Engineer: The target is a bacterial BrnT family toxin.

Target sequence: MGYEWDEESKAGLNFRKHGVRMPEAVPAFDHPNAITIADDESEPNERRFVTLGVGAAGRLLVVVYTWRGENIRIISARLAAPHERKQYGAEL

Starting minibinder: QNSRIIMSAKEHRRVALESLKIVEEAMKGIGDEKRKKEIFNHFLDVLAKNSSAKEVANAVLKVIQ

Predicted starting complex, target first:
Amino acid sequence: MGYEWDEESKAGLNFRKHGVRMPEAVPAFDHPNAITIADDESEPNERRFVTLGVGAAGRLLVVVYTWRGENIRIISARLAAPHERKQYGAEL
Amino acid sequence: QNSRIIMSAKEHRRVALESLKIVEEAMKGIGDEKRKKEIFNHFLDVLAKNSSAKEVANAVLKVIQ
């Protein structure tokens, strides 16, 4: 299992919009207290999942991803909003 | 929206990889790449709605048969 993302376009856009570089999001998946939420509202043709976990810089991130075979493909990563931080704390 | 499944990231990853292993074995005889893609998309839909690798694999295997 590995991680991938669109370095050519989506990584730069994500950084400009959210202030998060894709590599920062990778440790969020392996953090002991990370949780994953299945997103039932994904568009047809591609199902998406959301992981709420602490990234490499110690910040709580919301990471949207899908599966490409056995690889996780990161679609976007952003800082968690107050509501999401509250939910994460309740799961601790 | 109250249809979300919440679980630890580690457990969800385990469920996904365990169920995918079973599904990939069942797809070995399928040469049609369009059909394989359809099955994989169905797998992702089932994975989003179920928290058991056994249930996910079984639901997808029904579509292959």

Analyst: Every structure and binding effect here is a computer prediction, not a measurement.

Engineer: In the starting binder, Arg13 lies against target Met1 and Trp67, hydrogen-bonds to the Phe29 backbone and forms a salt bridge with Asp30. Binder Leu47 rests on target Phe49. What does Arg13Lys/Leu47Phe do?

Analyst: It is expected to hurt badly, so the starting design remains the baseline. No reliable bound arrangement emerges. Lysine keeps the positive charge, which makes crowding by the new ring at 47 the likelier cause, though this variant cannot separate the edits.

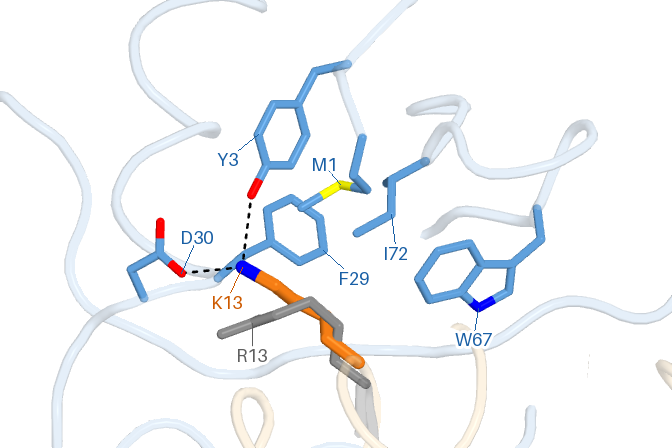
Arg13Lys (old side chain gray, new orange) is shown with target Met1, Tyr3, Phe29, Asp30, Trp67 and Ile72 in blue. Each close-up shows one of several predicted models, with close polar atoms joined by dashes; the discussion ignores those that don't recur across predictions.

Engineer: Neither Ser3 in the binder's opening loop nor Phe43 in its second helix contacts the target consistently. What about Ser3Gly/Phe43Trp?

Analyst: This variant is more likely to bind, by the model, and becomes the baseline. Gly3 grazes target Asp40, while Trp43 settles against target Trp67. The larger indole ring plausibly spans a gap that phenylalanine cannot, although either edit may contribute.

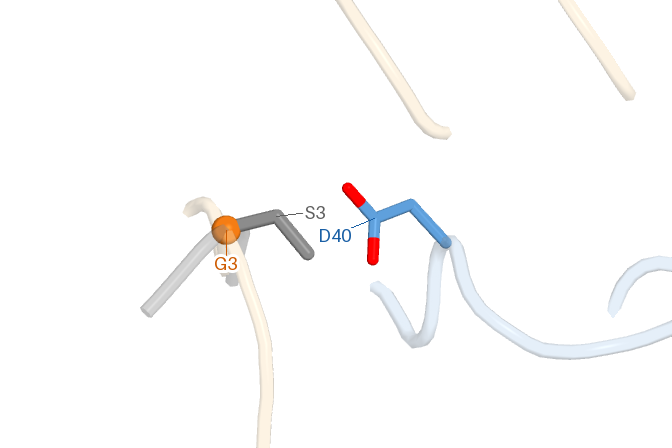
Ser3Gly is shown with target Asp40.

Engineer: Binder Asn2 brushes target Glu41, as Gly3 does target Asp40. How does Asn2Ser/Gly3Glu fare?

Analyst: The model makes it far less likely to bind. Ser2 gains a hydrogen bond to target Asp40, and Glu3 only skims that residue. Placing a negative charge beside this acidic target loop may cost more than the bond returns.

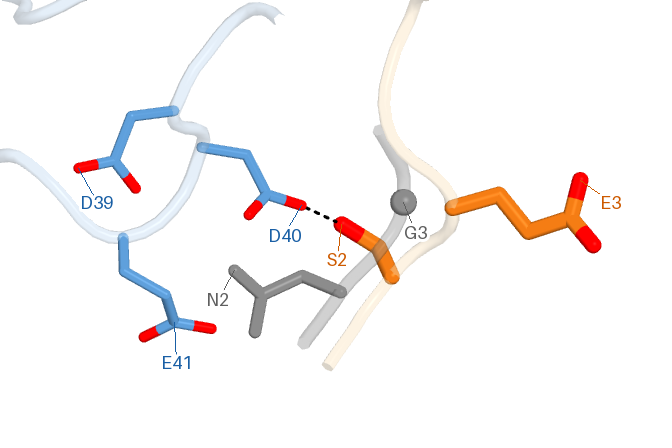
Asn2Ser/Gly3Glu appears with target Asp39, Asp40 and Glu41.

Engineer: Gly3Ser/Leu20Ala restores serine near target Asp40 and shortens a first-helix leucine that lies against target Glu70. What follows?

Analyst: The pair is expected to hurt a great deal, and the binder cannot be placed with confidence. The starting design docks with Ser3, so suspicion falls on Ala20, which is probably too short to reach the target loop.

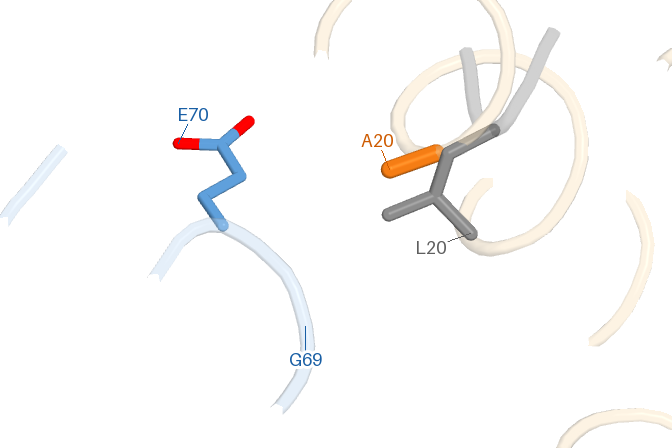
Leu20Ala is shown with target Gly69 and Glu70.

Engineer: What about Arg13Lys/His42Tyr? In the baseline, Arg13 contacts target Met1, Phe29, Asp30, Trp67 and Ile72, while His42 in the binder's second helix has no regular partner.

Analyst: These edits are expected to help, and both enter the baseline. Lys13 keeps arginine's contacts and adds a hydrogen bond to target Tyr3. Binder His12 also gains packing against target Tyr65, while Tyr42 makes no lasting contact. Lysine may fit this site better, though Tyr42 could act indirectly. Its acceptance here also points to Leu47Phe as the earlier problem.

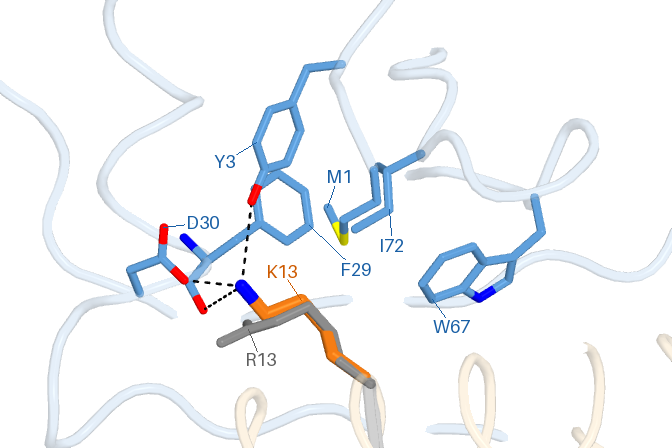
Arg13Lys appears among target Met1, Tyr3, Phe29, Asp30, Trp67 and Ile72.

Engineer: Ile5 in the binder's strand pairs backbone to backbone with target Ala38. What if Ile5Lys/Lys13Arg changes it and returns arginine to the site by target Tyr3 and Asp30?

Analyst: Binding becomes much less likely, by the model. Lys5 loses the backbone bond and only brushes target Thr36 and Ile37, and Arg13 lacks the Tyr3 bond. Binder His12 also loses a hydrogen bond to target Trp67, and binder Lys49 leaves target Asp40. Since earlier baselines dock with arginine, disrupted strand pairing probably accounts for much of the loss.

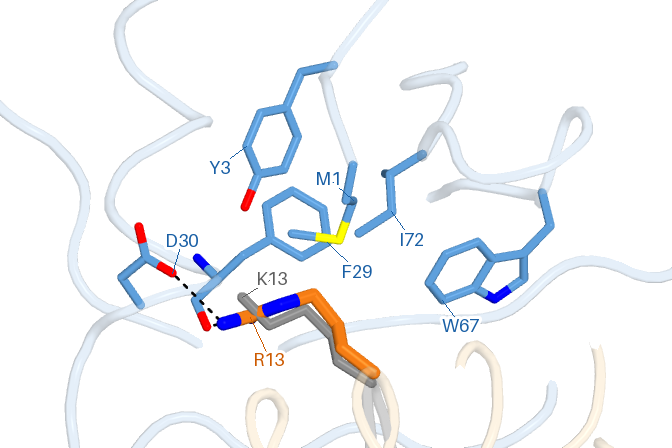
Lys13Arg is shown with target Met1, Tyr3, Phe29, Asp30, Trp67 and Ile72.

Engineer: His12, in the binder's first helix, nestles against target Thr36, Phe49 and Tyr65, with hydrogen bonds to Tyr65 and Trp67. Binder Gly29 sits in a loop without a steady partner. What does His12Ser/Gly29Ser do?

Analyst: It is expected to hurt severely, leaving no trustworthy complex. Serine probably can neither fill the ring's space nor reach its hydrogen-bond partners, though losing a flexible loop glycine could also strain the binder.

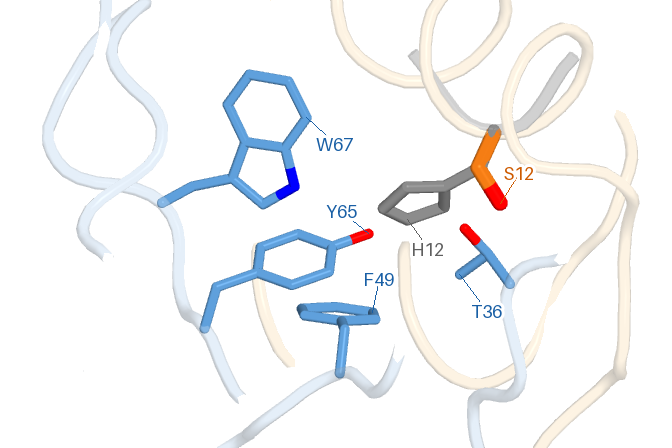
His12Ser is laid onto the baseline's pose beside target Thr36, Phe49, Tyr65 and Trp67.

Engineer: And Ile6Lys/Ala16Thr? Ile6 in the binder's strand leans on target Glu91, and Ala16 in its first helix meets target Trp67.

Analyst: By the model, this variant is far less likely to bind, and its placement is uncertain. Lysine might attract Glu91 but gives up a branched, strand-favoring side chain. Threonine may crowd Trp67 and suits a helix less than alanine does. Either could be responsible.

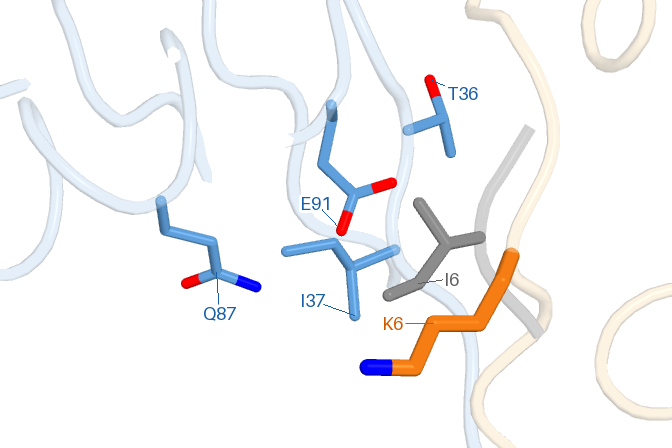
Ile6Lys is overlaid on the baseline's pose with target Thr36, Ile37, Gln87 and Glu91.

Engineer: His12Tyr/Trp43Tyr changes the binder ring among target Thr36, Phe49, Tyr65 and Trp67, along with the indole resting on Trp67. How do tyrosines do?

Analyst: They are expected to hurt greatly, with no dependable docking. Tyr12 may be too long for histidine's hydrogen-bond geometry, and Tyr43 may cover Trp67 less well. Being aromatic does not seem to be enough.

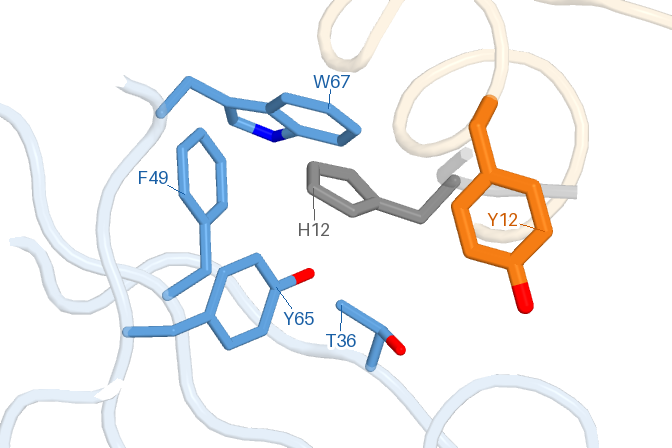
His12Tyr appears with target Thr36, Phe49, Tyr65 and Trp67.

Engineer: Binder Leu20 covers target Gly69 and Glu70, and Asn41 in the second helix touches target Asn45. What comes of Leu20Glu/Asn41Leu?

Analyst: The model finds binding much less likely and settles on no clear arrangement. Glu20 would replace nonpolar packing with a negative charge beside target Glu70. Together with the alanine variant, this suggests leucine matters here, although neither variant changes it alone.

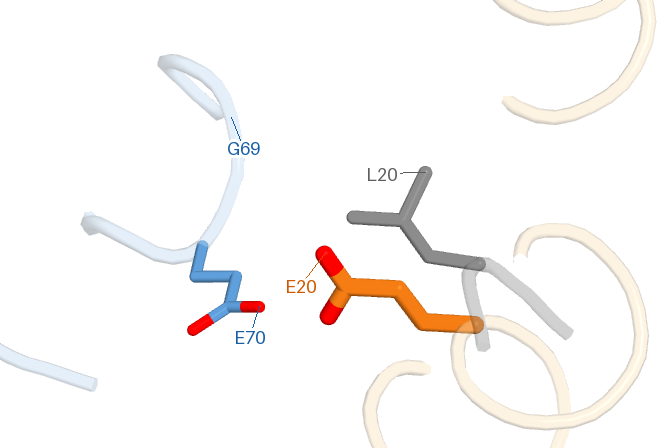
Leu20Glu is shown with target Gly69 and Glu70.

Engineer: What about Arg4His/Asn41Asp? Arg4 in the binder's opening loop lies along target Ile37 and Asp39, and Asn41 again starts against target Asn45.

Analyst: That is expected to hurt, so the baseline stands. His4 only grazes target Ala38, while Asp41 keeps the Asn45 contact. Binder His12 loses its bond to target Trp67, and binder Lys49 its contact with target Asp40. Arginine's reach and charge may suit the edge of the acidic loop better.

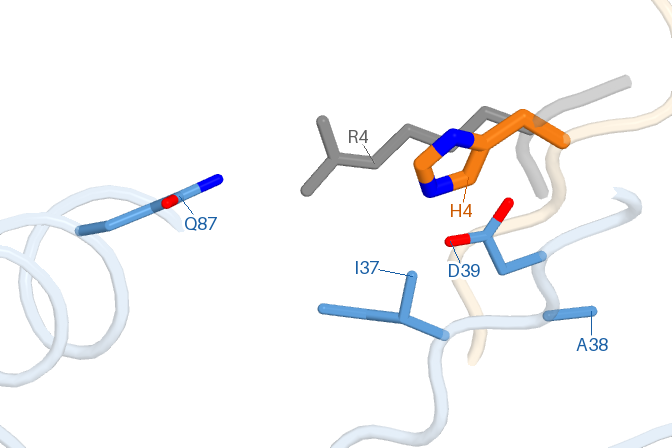
Arg4His appears with target Ile37, Ala38, Asp39 and Gln87.

Engineer: Ser8 in the binder's strand skims target Ala34, Ile35 and Thr36. Lys13 bonds to target Tyr3, Phe29 and Asp30 while lying against Met1, Trp67 and Ile72. How does Ser8Met/Lys13Tyr compare?

Analyst: It is far less likely to bind, by the model, and gives no credible complex. Tyrosine cannot keep the salt bridge and may be too bulky for the site. Methionine could also crowd the paired strands.

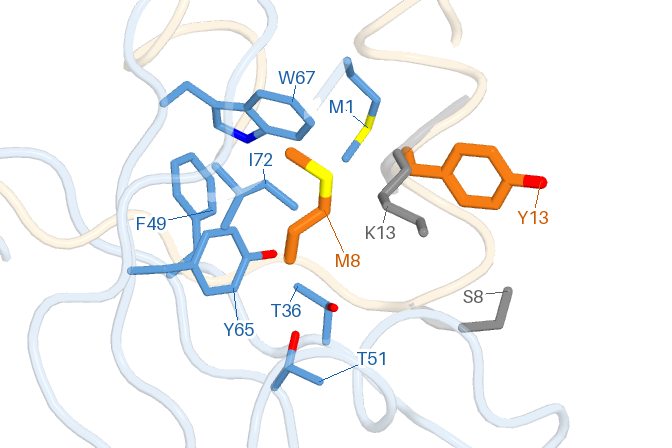
Ser8Met/Lys13Tyr is laid onto the baseline's pose with target Met1, Thr36, Phe49, Thr51, Tyr65, Trp67 and Ile72.

Engineer: Ile5Leu/Ser51Arg alters the strand residue paired with target Ala38 and a binder loop residue with no consistent contact. What happens?

Analyst: The pair is expected to help and is carried into the baseline. Leu5 keeps the backbone bond, Arg51 finds no steady partner, and binder His12 loses its bond to target Trp67. These contacts do not explain the gain.

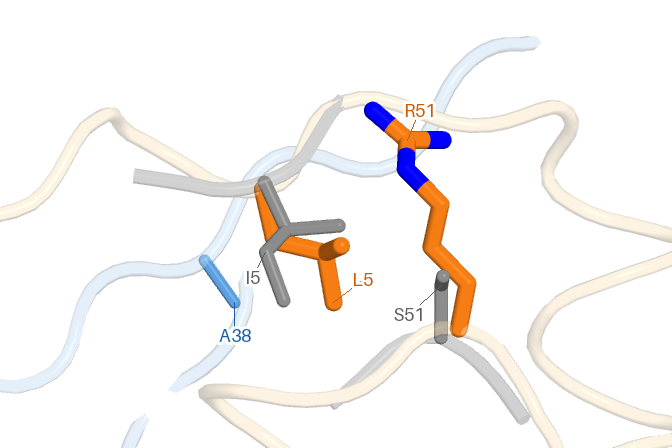
Ile5Leu/Ser51Arg is shown with target Ala38.

Engineer: Binder Ala16 sits against target Trp67, and binder Leu47 against target Phe49. What is the effect of Ala16Val/Leu47Phe?

Analyst: Binding is much less likely, by the model, with no reliable placement. Both positions have now been enlarged twice with the same result. That suggests little spare room against these target rings, though neither edit is isolated.

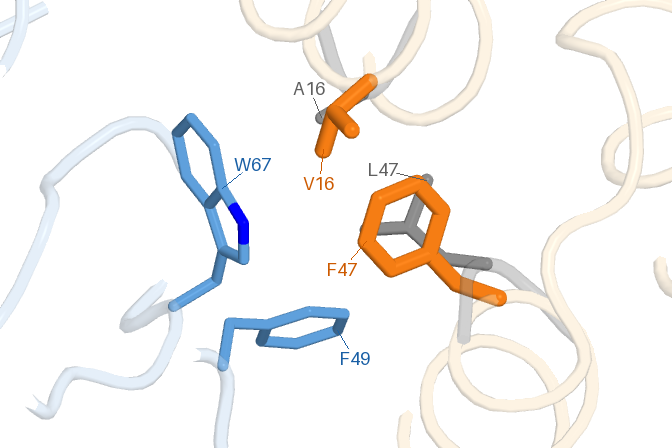
Ala16Val/Leu47Phe is overlaid on the baseline's pose with target Phe49 and Trp67.

Engineer: And Lys13Thr/Leu44His? Lys13 bonds to target Tyr3 and Asp30 amid Met1, Trp67 and Ile72, and Leu44 in the binder's second helix contacts target Arg47 and Trp67.

Analyst: This combination is expected to hurt. Thr13 retains only Met1 and Trp67. His44 stays against Arg47 and hydrogen-bonds to the Trp67 backbone, but binder Phe40 loses its packing with target Trp67, Arg68 and Gly69. The new bond probably cannot repay the lost salt bridge and packing.

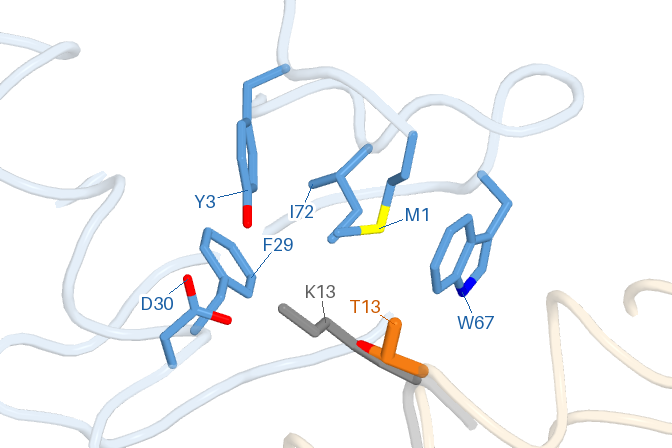
Lys13Thr appears with target Met1, Tyr3, Phe29, Asp30, Trp67 and Ile72.

Engineer: Leu17 in the binder's first helix touches target Met1, Trp67 and Glu70, while Leu44 meets target Arg47 and Trp67. What does Leu17Trp/Leu44Trp do?

Analyst: It is expected to hurt sharply, and no convincing complex forms. Both leucines already reach Trp67, so large, rigid indoles may overfill the space around it.

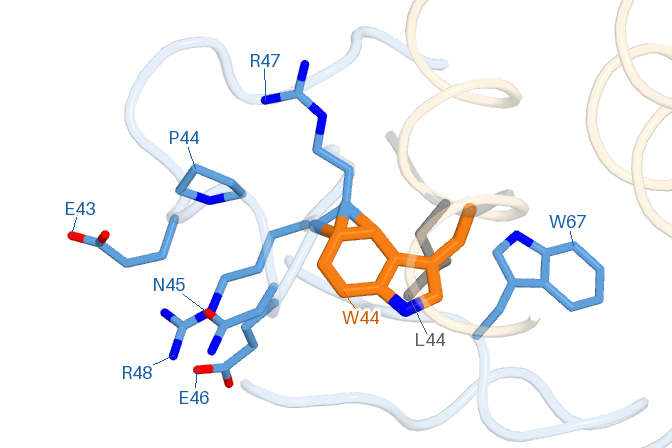
Leu44Trp is shown with target Glu43 through Arg48 and Trp67.

Engineer: How about Arg4His/Leu5Phe? Binder Arg4 rests on target Ile37, and Leu5 makes the backbone bond to target Ala38.

Analyst: The model rates this variant less likely to bind. His4 merely brushes target Asp40. Phe5 lies against Ile37 and Ala38 but loses the backbone bond, and binder Ile6 leaves target Glu91. Binder His12 regains its bond to target Trp67, and binder Asn41 meets target Asn45, but these gains apparently do not offset a loosened strand.

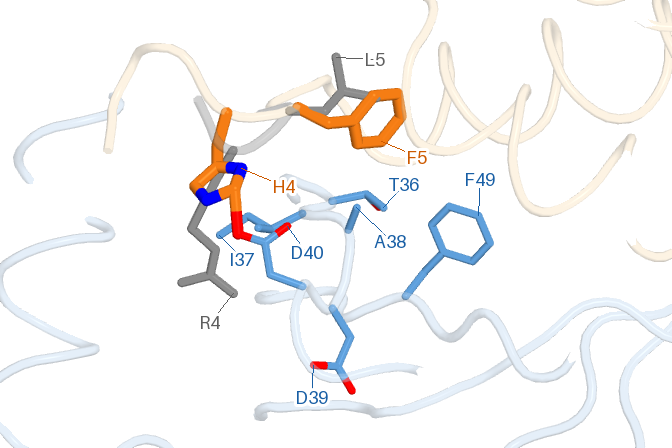
Arg4His/Leu5Phe appears with target Thr36 through Asp40 and Phe49.

Engineer: Binder His12 contacts target Thr36 and Phe49 and hydrogen-bonds to Tyr65, while Leu44 lies against target Arg47 and Trp67. What about His12Asn/Leu44Tyr?

Analyst: These edits are expected to hurt heavily, leaving the binder's position unresolved. Asparagine can hydrogen-bond but lacks the ring's packing surface, and tyrosine may be too large at 44. Both readings fit the other replacements at these positions.

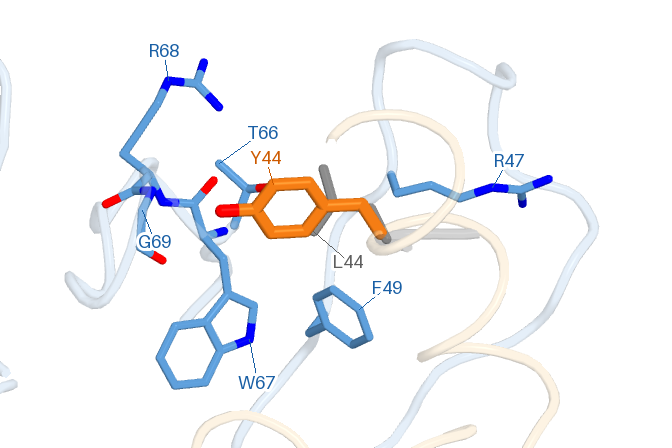
Leu44Tyr is laid onto the baseline's pose with target Arg47, Phe49 and Thr66 through Gly69.

Engineer: Which design is best overall?

Analyst: The baseline carrying Ser3Gly/Ile5Leu/Arg13Lys/His42Tyr/Phe43Trp/Ser51Arg. By the model, it is far more likely to bind than the starting design, and its interface is predicted with confidence.

Final sequence: QNGRLIMSAKEHKRVALESLKIVEEAMKGIGDEKRKKEIFNYWLDVLAKNRSAKEVANAVLKVIQ

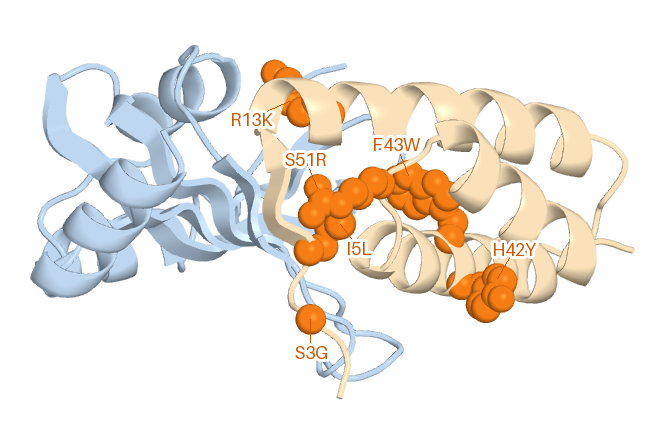
The final complex shows the target in pale blue and the binder in pale orange, with side chains that differ from the start as orange spheres.

Engineer: What does this target want from a binder?

Analyst: The predictions favor a short strand paired with the target's own, plus two helices covering target Trp67 and Phe49. Binder Leu5, Met7 and Ala9 make backbone bonds to target Ala38, Thr36 and Ala34, respectively. Leucine or isoleucine at 5 preserves that pairing, with binder Arg4 and Ile6 packing alongside.

Around target Trp67, the favored binder has a small Ala16, leucines at 17 and 44, and aromatic Phe40 and Trp43. Its Leu47 and Ala48 cover target Phe49, and its Leu20 covers target Gly69 and Glu70. Polar anchors come from binder His12, whose compact ring bonds to target Tyr65, from Lys13, which reaches target Asp30 and Tyr3, and from Asp45, which pairs with target Arg47.

The predictions argue against extra bulk at binder positions 16, 17, 44 and 47, against replacing His12 or Leu20, and against losing the positive charge at 4 or 13. They also disfavor new acidic side chains near target Asp40 or Glu70. Because every variant carries two edits, each single-position preference remains an inference.